Nanobody substitutions against a Bacillales DUF1398 protein

The starting design is a 121-residue nanobody that sets all three of its binding loops (CDRs) against a DUF1398 domain-containing protein from Bacillales.

Target sequence, possibly one domain of the protein: MNVQEVKRISEVSKLERWPYPRTFQALIDAGVTSYRTEVADNFTVYMGEGDRYEDMNSAMAEKSEIADEFHGDEVKSGLVHHQQHRTPYADFLKDMAKAGVHYYIVDMPGRMITYTSGRPGESYAEAIPAFE

Starting nanobody: QVQLVESGGGLVQAGGSLRLSCAASGFTFSTGVMAWYRQAPGKEREWVAAILIGSGSTRYADSVKGRFTISRDNAKNTVYLQMNSLKPEDTAVYYCNVYEQGGGGLSGDYWGQGTQVTVSA

The predicted pose of the binder on its target:
Amino acid sequence: MNVQEVKRISEVSKLERWPYPRTFQALIDAGVTSYRTEVADNFTVYMGEGDRYEDMNSAMAEKSEIADEFHGDEVKSGLVHHQQHRTPYADFLKDMAKAGVHYYIVDMPGRMITYTSGRPGESYAEAIPAFE
Amino acid sequence: QVQLVESGGGLVQAGGSLRLSCAASGFTFSTGVMAWYRQAPGKEREWVAAILIGSGSTRYADSVKGRFTISRDNAKNTVYLQMNSLKPEDTAVYYCNVYEQGGGGLSGDYWGQGTQVTVSA
């Protein structure tokens, strides 16, 4: 993973408002194989082959409490709701916290996103569609 | 509901200064991008300046570099645009904008109502 390029992509993609497919491909080209985001505060870690980059500026100032029980049906309905109504990302994270999601992982080669409590069998996964 | 309220616009002579504020409610400044755009009568809306809320990294349009400064006060959920050495060409309605990009391609884009800046010769 080219950490300096990942840093540049992370900043420039937001400042210039790159569509997500462009950002996703640029991260792949920089050697990112996955990234993990903590639902409580949005803290994000990028992972490559044999290395990682912790984005210390990704974290929110306040952390949400994560519900004890995982509800995969609420994860699915929350995704549909926030996609349809284009609601604030911070509100989406609060809904994921209420559904018992501790983090999500994006698998770049597999084009999958998994929402999980971190406990076995407690996850909900969706494909990341190819966008043109 | 996310609301962005701009203030600090007004009439100023060329060479003068103004400070714009954008106060956010229903949204916590922790991730994303705050930006200022402007639109002069009969022209397309153009980007002016941006700040990454997390890192504080900034960008400016070439036409305002060295004259305008964007800054933030996360405790007040407020972003500022300090405008110095104003020119008649800076006359426009100035809009505050928040852009978010989340995991899996979720994104949000929110606009204020605008504040008028008029720079007389």

All structures and binding effects described here are computed by a model, and none was measured in a laboratory. Numbering runs sequentially along each chain and follows no antibody scheme.

CDR1 rests on the target's Asn42 and Met60, and it joins CDR2 over a helix bearing Glu11, Lys14 and Leu15. CDR3 reaches the target's Arg17, Trp18, Tyr89, Phe92 and Tyr104, with binder Asp109 forming a salt bridge to Arg17. Each variant is made from, and compared with, the current lead, which at first is this design.

1. What does G103Y do in CDR3, where the glycine's backbone hydrogen-bonds to target Tyr104? Predicted affinity falls, and the model cannot place the variant reliably. Glycine allows backbone angles that other residues resist, so tyrosine may distort or crowd the loop. The starting design remains the current lead.

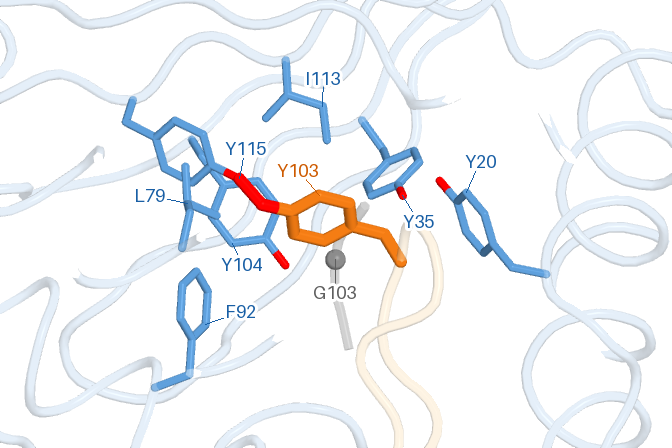
G103Y beside target Tyr35, Phe92 and Tyr104, with the old side chain gray, the new one orange and target residues blue. In every panel, a dashed line is a polar contact in that particular model; the text counts only contacts that most of the models share.

2. Tyr110, at the end of CDR3, lies against target Pro88 and hydrogen-bonds to the backbone of target Arg86. How does Y110G fare? Predicted affinity falls sharply, leaving no dependable pose, and tyrosine stays. Glycine offers neither a ring nor a hydroxyl, and it may also loosen the base of the loop.

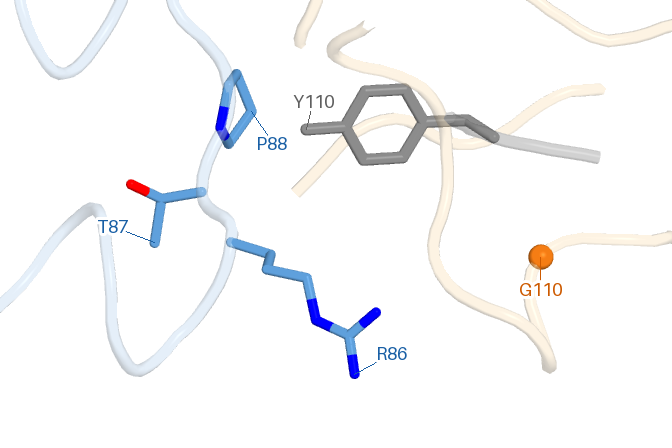
Y110G, overlaid on the earlier design's pose, near target Arg86, Thr87 and Pro88.

3. What follows from pairing G102L with G103M in CDR3, where Gly102 grazes target Tyr89 and Tyr104, and Gly103 bonds to the latter? The pair lowers predicted affinity and is dropped. Its placement is uncertain, and neither substitution can be blamed alone, although both variants with a large residue at 103 fit the idea that this turn tolerates little bulk.

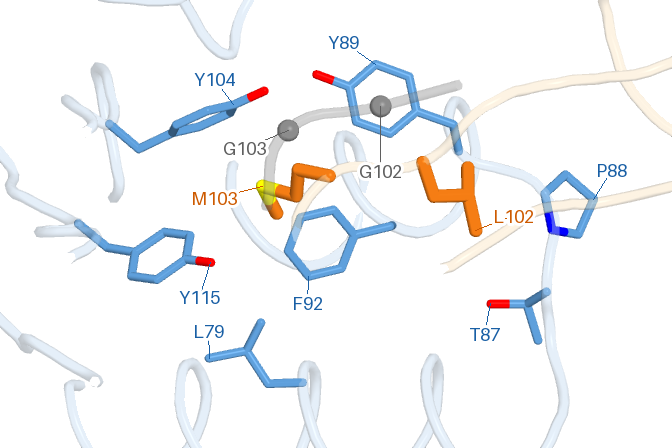
G102L and G103M near target Tyr89, Phe92 and Tyr104.

4. Tyr99 in CDR3 leans on target Lys14 and Arg17. Does the smaller ring of Y99H matter? Predicted affinity is about the same, so the current lead keeps tyrosine. Histidine holds the Arg17 contact but loses Lys14, while binder Arg59 gains a salt bridge to target Glu16. The loss and gain may offset each other.

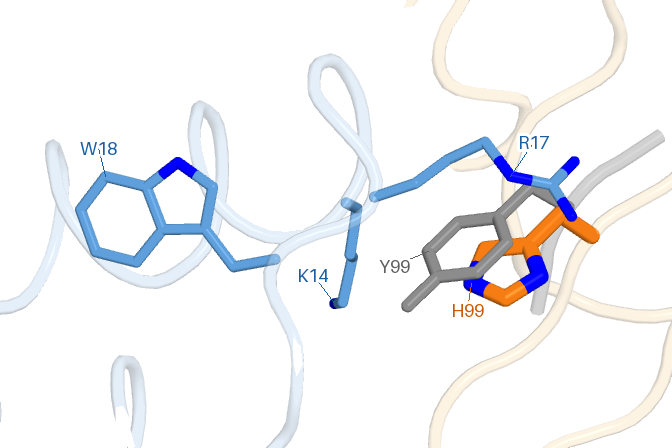
Y99H with target Lys14, Arg17 and Trp18.

5. What happens when G102A adds just a methyl group to the CDR3 glycine that skims target Tyr89 and Tyr104? Predicted affinity hardly moves, and the substitution is not kept. Alanine settles against Tyr89, but binder Gly103 loses its hydrogen bond to target Tyr104, in what looks like an even trade.

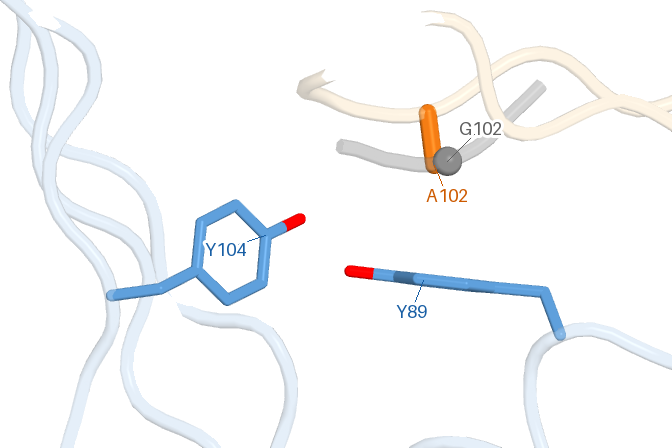
G102A with target Tyr89 and Tyr104.

6. Ser57 in CDR2 hydrogen-bonds to target Glu11. What is the effect of S57G? Predicted affinity stays roughly level, and serine is retained. Glycine makes no lasting contact, which suggests that the bond is worth little, as is common where water can serve as an alternative partner.

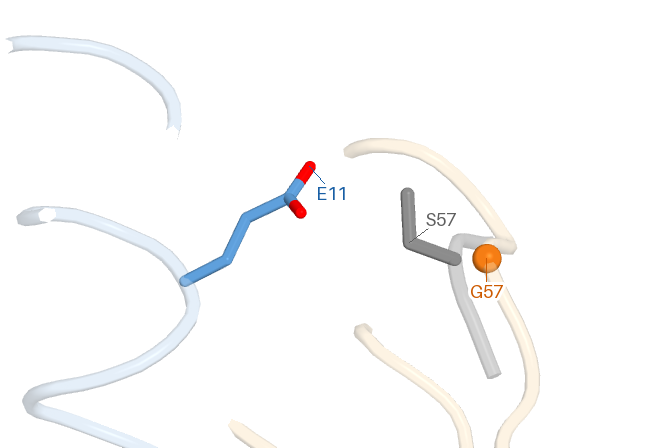
S57G with target Glu11.

7. The binder's Gly104, in CDR3, only brushes target Tyr20, Tyr35 and Ile113. How does G104V compare? Predicted affinity rises, and this variant becomes the current lead. Valine nestles against target Phe92, Tyr104 and Ile113, and the backbone of binder Gly103 gains a hydrogen bond to target Tyr35. The likely reason is that a compact, nonpolar side chain fills a hydrophobic pocket that glycine leaves empty.

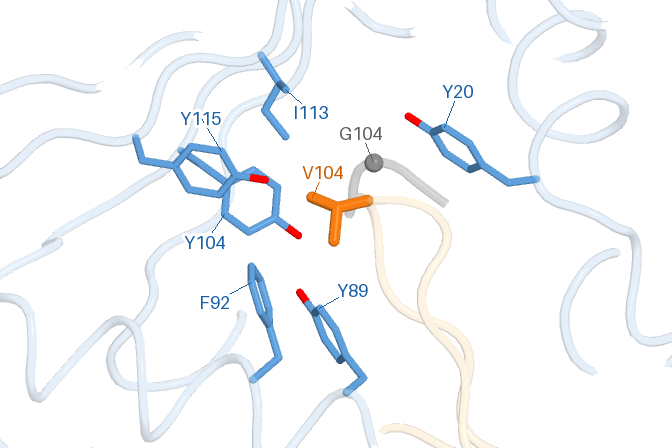
G104V among target Tyr89, Phe92, Tyr104, Ile113 and Tyr115.

8. Gly26 in CDR1 has no stable contact, while Leu106 in CDR3 touches target His82, Gln83 and Phe92. What do G26R and L106S do together? They raise predicted affinity, and both pass into the current lead. Arg26 makes no lasting contact either, but Ser106 sits against His82 and hydrogen-bonds to it. Binder Tyr99 and Gln101 gain hydrogen bonds to the target's Trp18 backbone and Thr23, respectively, while binder Thr31 leaves target Met60. A small polar residue may seat CDR3 better, though neither substitution is tested alone.

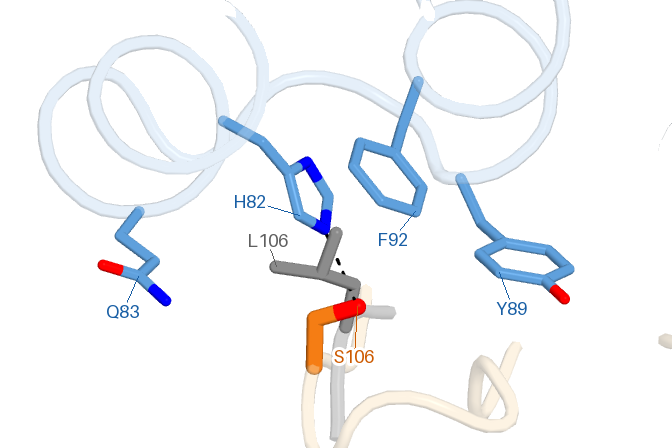
L106S with target His82, Gln83 and Phe92.

9. Glu100 in CDR3 lies against target Tyr89 and hydrogen-bonds to its backbone. What comes of the nonpolar substitution E100L? Predicted affinity falls, so glutamate stays. Leucine still touches Tyr89, but its side chain cannot hydrogen-bond, and the nanobody shifts. Despite new contacts elsewhere, binder Tyr99 and Gln101 lose their recently gained bonds, and framework Val2 leaves target Pro88. The glutamate probably helps hold the loop in register.

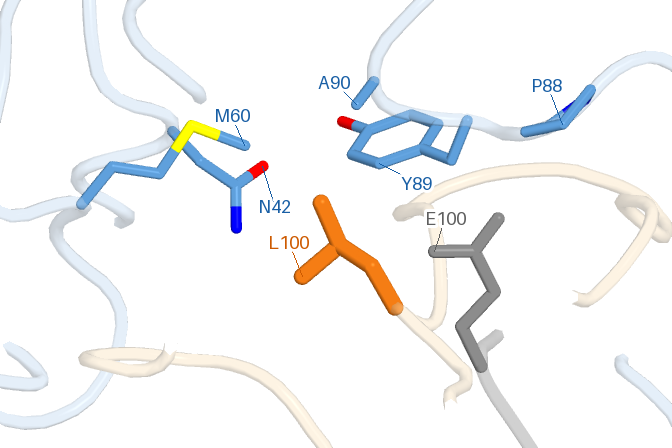
E100L near target Pro88, Tyr89 and Ala90.

10. What does L52V do in CDR2, where leucine covers target Glu11, Lys14 and Leu15? A rise in predicted affinity makes this the current lead. Valine keeps Lys14 and Leu15 and gives up Glu11. A shorter side chain may fit the helix more comfortably, but the contacts alone do not explain the gain.

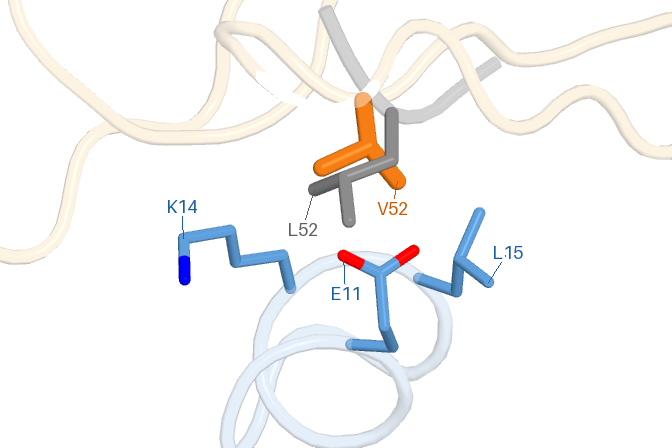
L52V with target Glu11, Lys14 and Leu15.

11. In the current lead, Phe27 of CDR1 rests on target Pro88. How does F27L turn out? Predicted affinity falls, and phenylalanine is kept. Leucine has no consistent contact, and binder Glu100 and Val104 stop packing against target Tyr89, although binder Thr31 picks up target Asn42. Aromatic rings stack well on proline, and this pairing may steady the neighboring contacts.

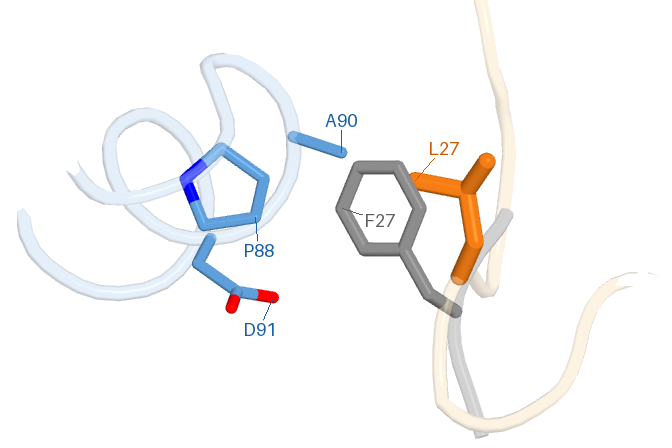
F27L near target Pro88, Ala90 and Asp91.

12. Thr31 in CDR1 now touches target Tyr89, and Gly108 in CDR3 has no regular partner. What results from T31L with G108S? Predicted affinity falls steeply, and neither is adopted. Leu31 reaches target Asn42 and Met60 as well as Tyr89, while Ser108 grazes target Arg86 and Thr87. Binder Arg59 gains a salt bridge to target Glu16, but binder Phe27, Val52 and Gln101 lose their links to target Pro88, Lys14 and Trp18, respectively. This variant alone cannot apportion the cost.

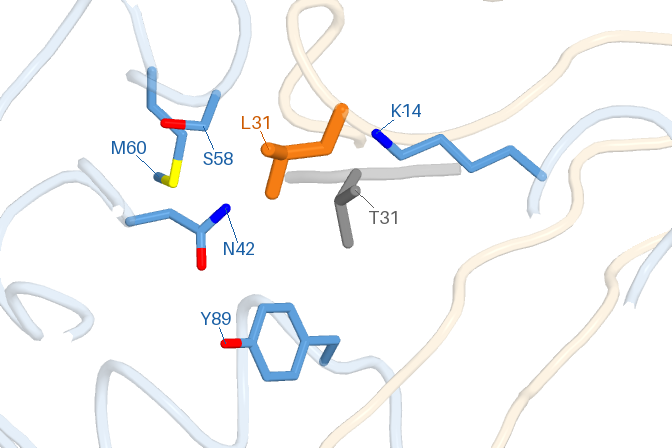
T31L, from the paired variant, near target Asn42, Met60 and Tyr89.

13. What does T31L do by itself, replacing the threonine that meets target Tyr89? Predicted affinity falls, though less than with the pair, and threonine stays. Leucine touches target Asn42 and Tyr89, while binder Phe27 again loses target Pro88 and binder Val52 loses target Lys14. The extra bulk seems to displace these neighbors, and the milder fall suggests that G108S adds its own penalty alongside Leu31.

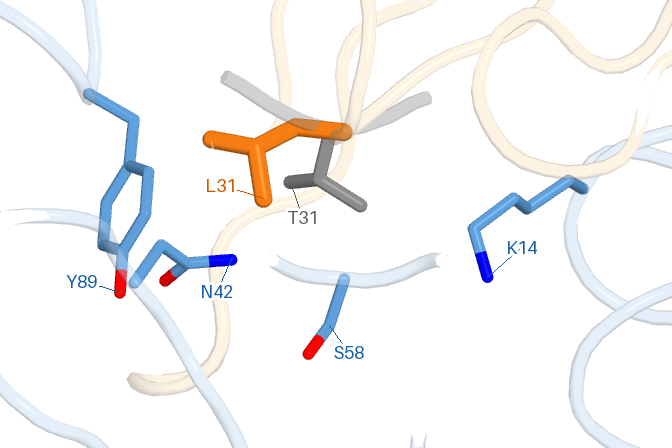
T31L near target Lys14, Asn42, Ser58 and Tyr89.

14. Gly105 in CDR3 makes only glancing contact with target Tyr20. What does G105Y bring? Predicted affinity falls, leaving the current lead unchanged. Tyrosine reaches target Leu79, Gln83 and Pro129 and hydrogen-bonds to target Glu126. However, binder Gln101 and Gly103 lose their bonds to target Trp18 and Tyr35, and binder Val104 trades target Tyr89 for Tyr20 and Ile128. Accommodating the ring apparently costs the loop more than the new contacts repay.

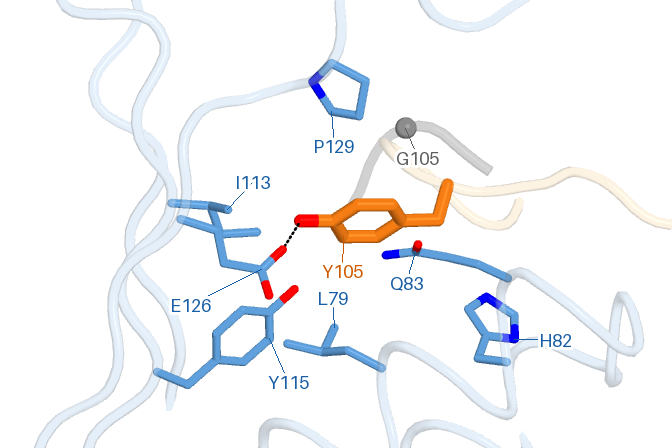
G105Y among target Leu79, Gln83, Glu126 and Pro129.

15. Binder Thr31 touches target Tyr89, and binder Val104 sits among target Tyr89, Phe92, Tyr104, Ile113 and Tyr115. What if T31L is combined with V104G? The fall in predicted affinity is large, and the variant is discarded. Leu31 adds target Asn42 and Met60, and binder Gly103 bonds to target Tyr104 again, but binder Val52 loses target Lys14 and Gly104 merely skims target Tyr20 and Ile113. Since T31L alone costs less, emptying the pocket probably accounts for the difference.

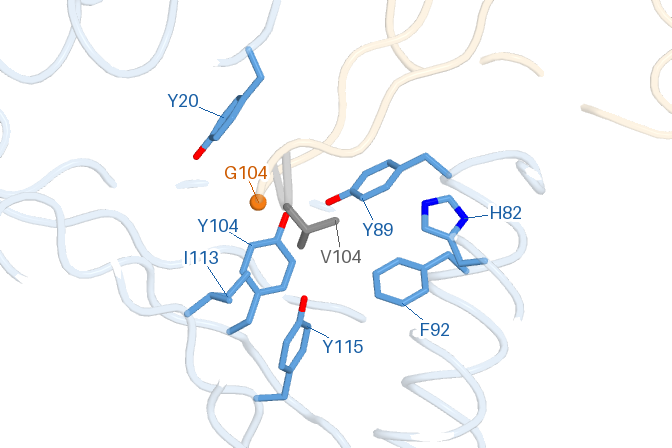
V104G with target Tyr89, Phe92, Tyr104, Ile113 and Tyr115.

16. Val52 in CDR2 lies on target Lys14 and Leu15. How does V52R fare? Predicted affinity falls a long way, no trustworthy pose emerges, and valine remains. A long, positive side chain may crowd the helix and repel Lys14, which would fit the model's preference for valine over leucine here.

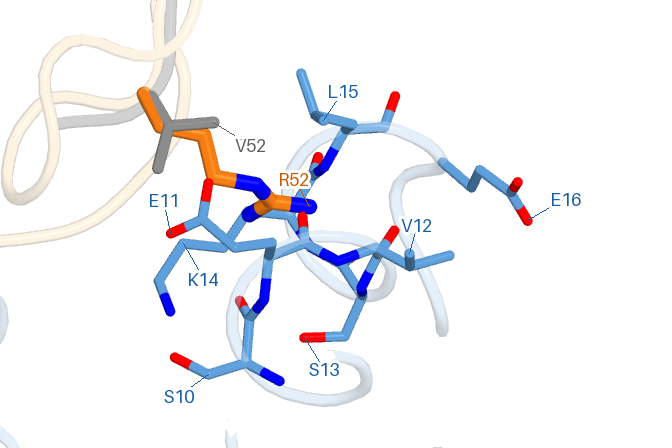
V52R, overlaid on the earlier design's pose, near target Glu11, Lys14 and Leu15.

The best design overall carries G26R, L52V, G104V and L106S. Its predicted affinity is far above that of the start, and its modelled interface is moderately confident.

Final nanobody: QVQLVESGGGLVQAGGSLRLSCAASRFTFSTGVMAWYRQAPGKEREWVAAIVIGSGSTRYADSVKGRFTISRDNAKNTVYLQMNSLKPEDTAVYYCNVYEQGGVGSSGDYWGQGTQVTVSA

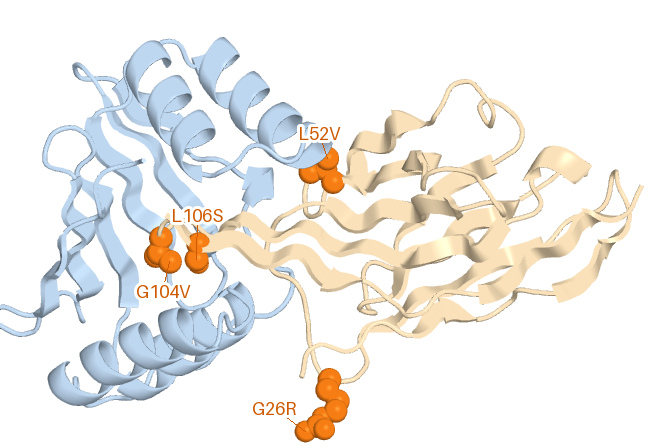
The final complex, with the target pale blue, the binder pale orange and side chains that differ from the start as orange spheres.

Against this target, the predictions favor a compact hydrophobic residue at binder position 104, in the pocket formed by target Tyr89, Phe92, Tyr104, Ile113 and Tyr115, with glycines on either side. Polar CDR3 residues complete the fit: binder Glu100 bonds to the target's Tyr89 backbone, Gln101 to its Trp18 and Thr23, and Asp109 to its Arg17. Binder Ser106, bonded to target His82, is favored at least in company with Arg26.

Elsewhere on the binder, the predictions prefer a short nonpolar residue at 52 against target Lys14 and Leu15, a small residue at 31, and an aromatic ring at 27 on target Pro88. Binder Tyr110 matters in the starting design, although it is not among the final contacts. The changes to avoid are bulk at 31, 103 or 105, arginine at 52, a nonpolar replacement at 100, and loss of the ring at 27 or 110.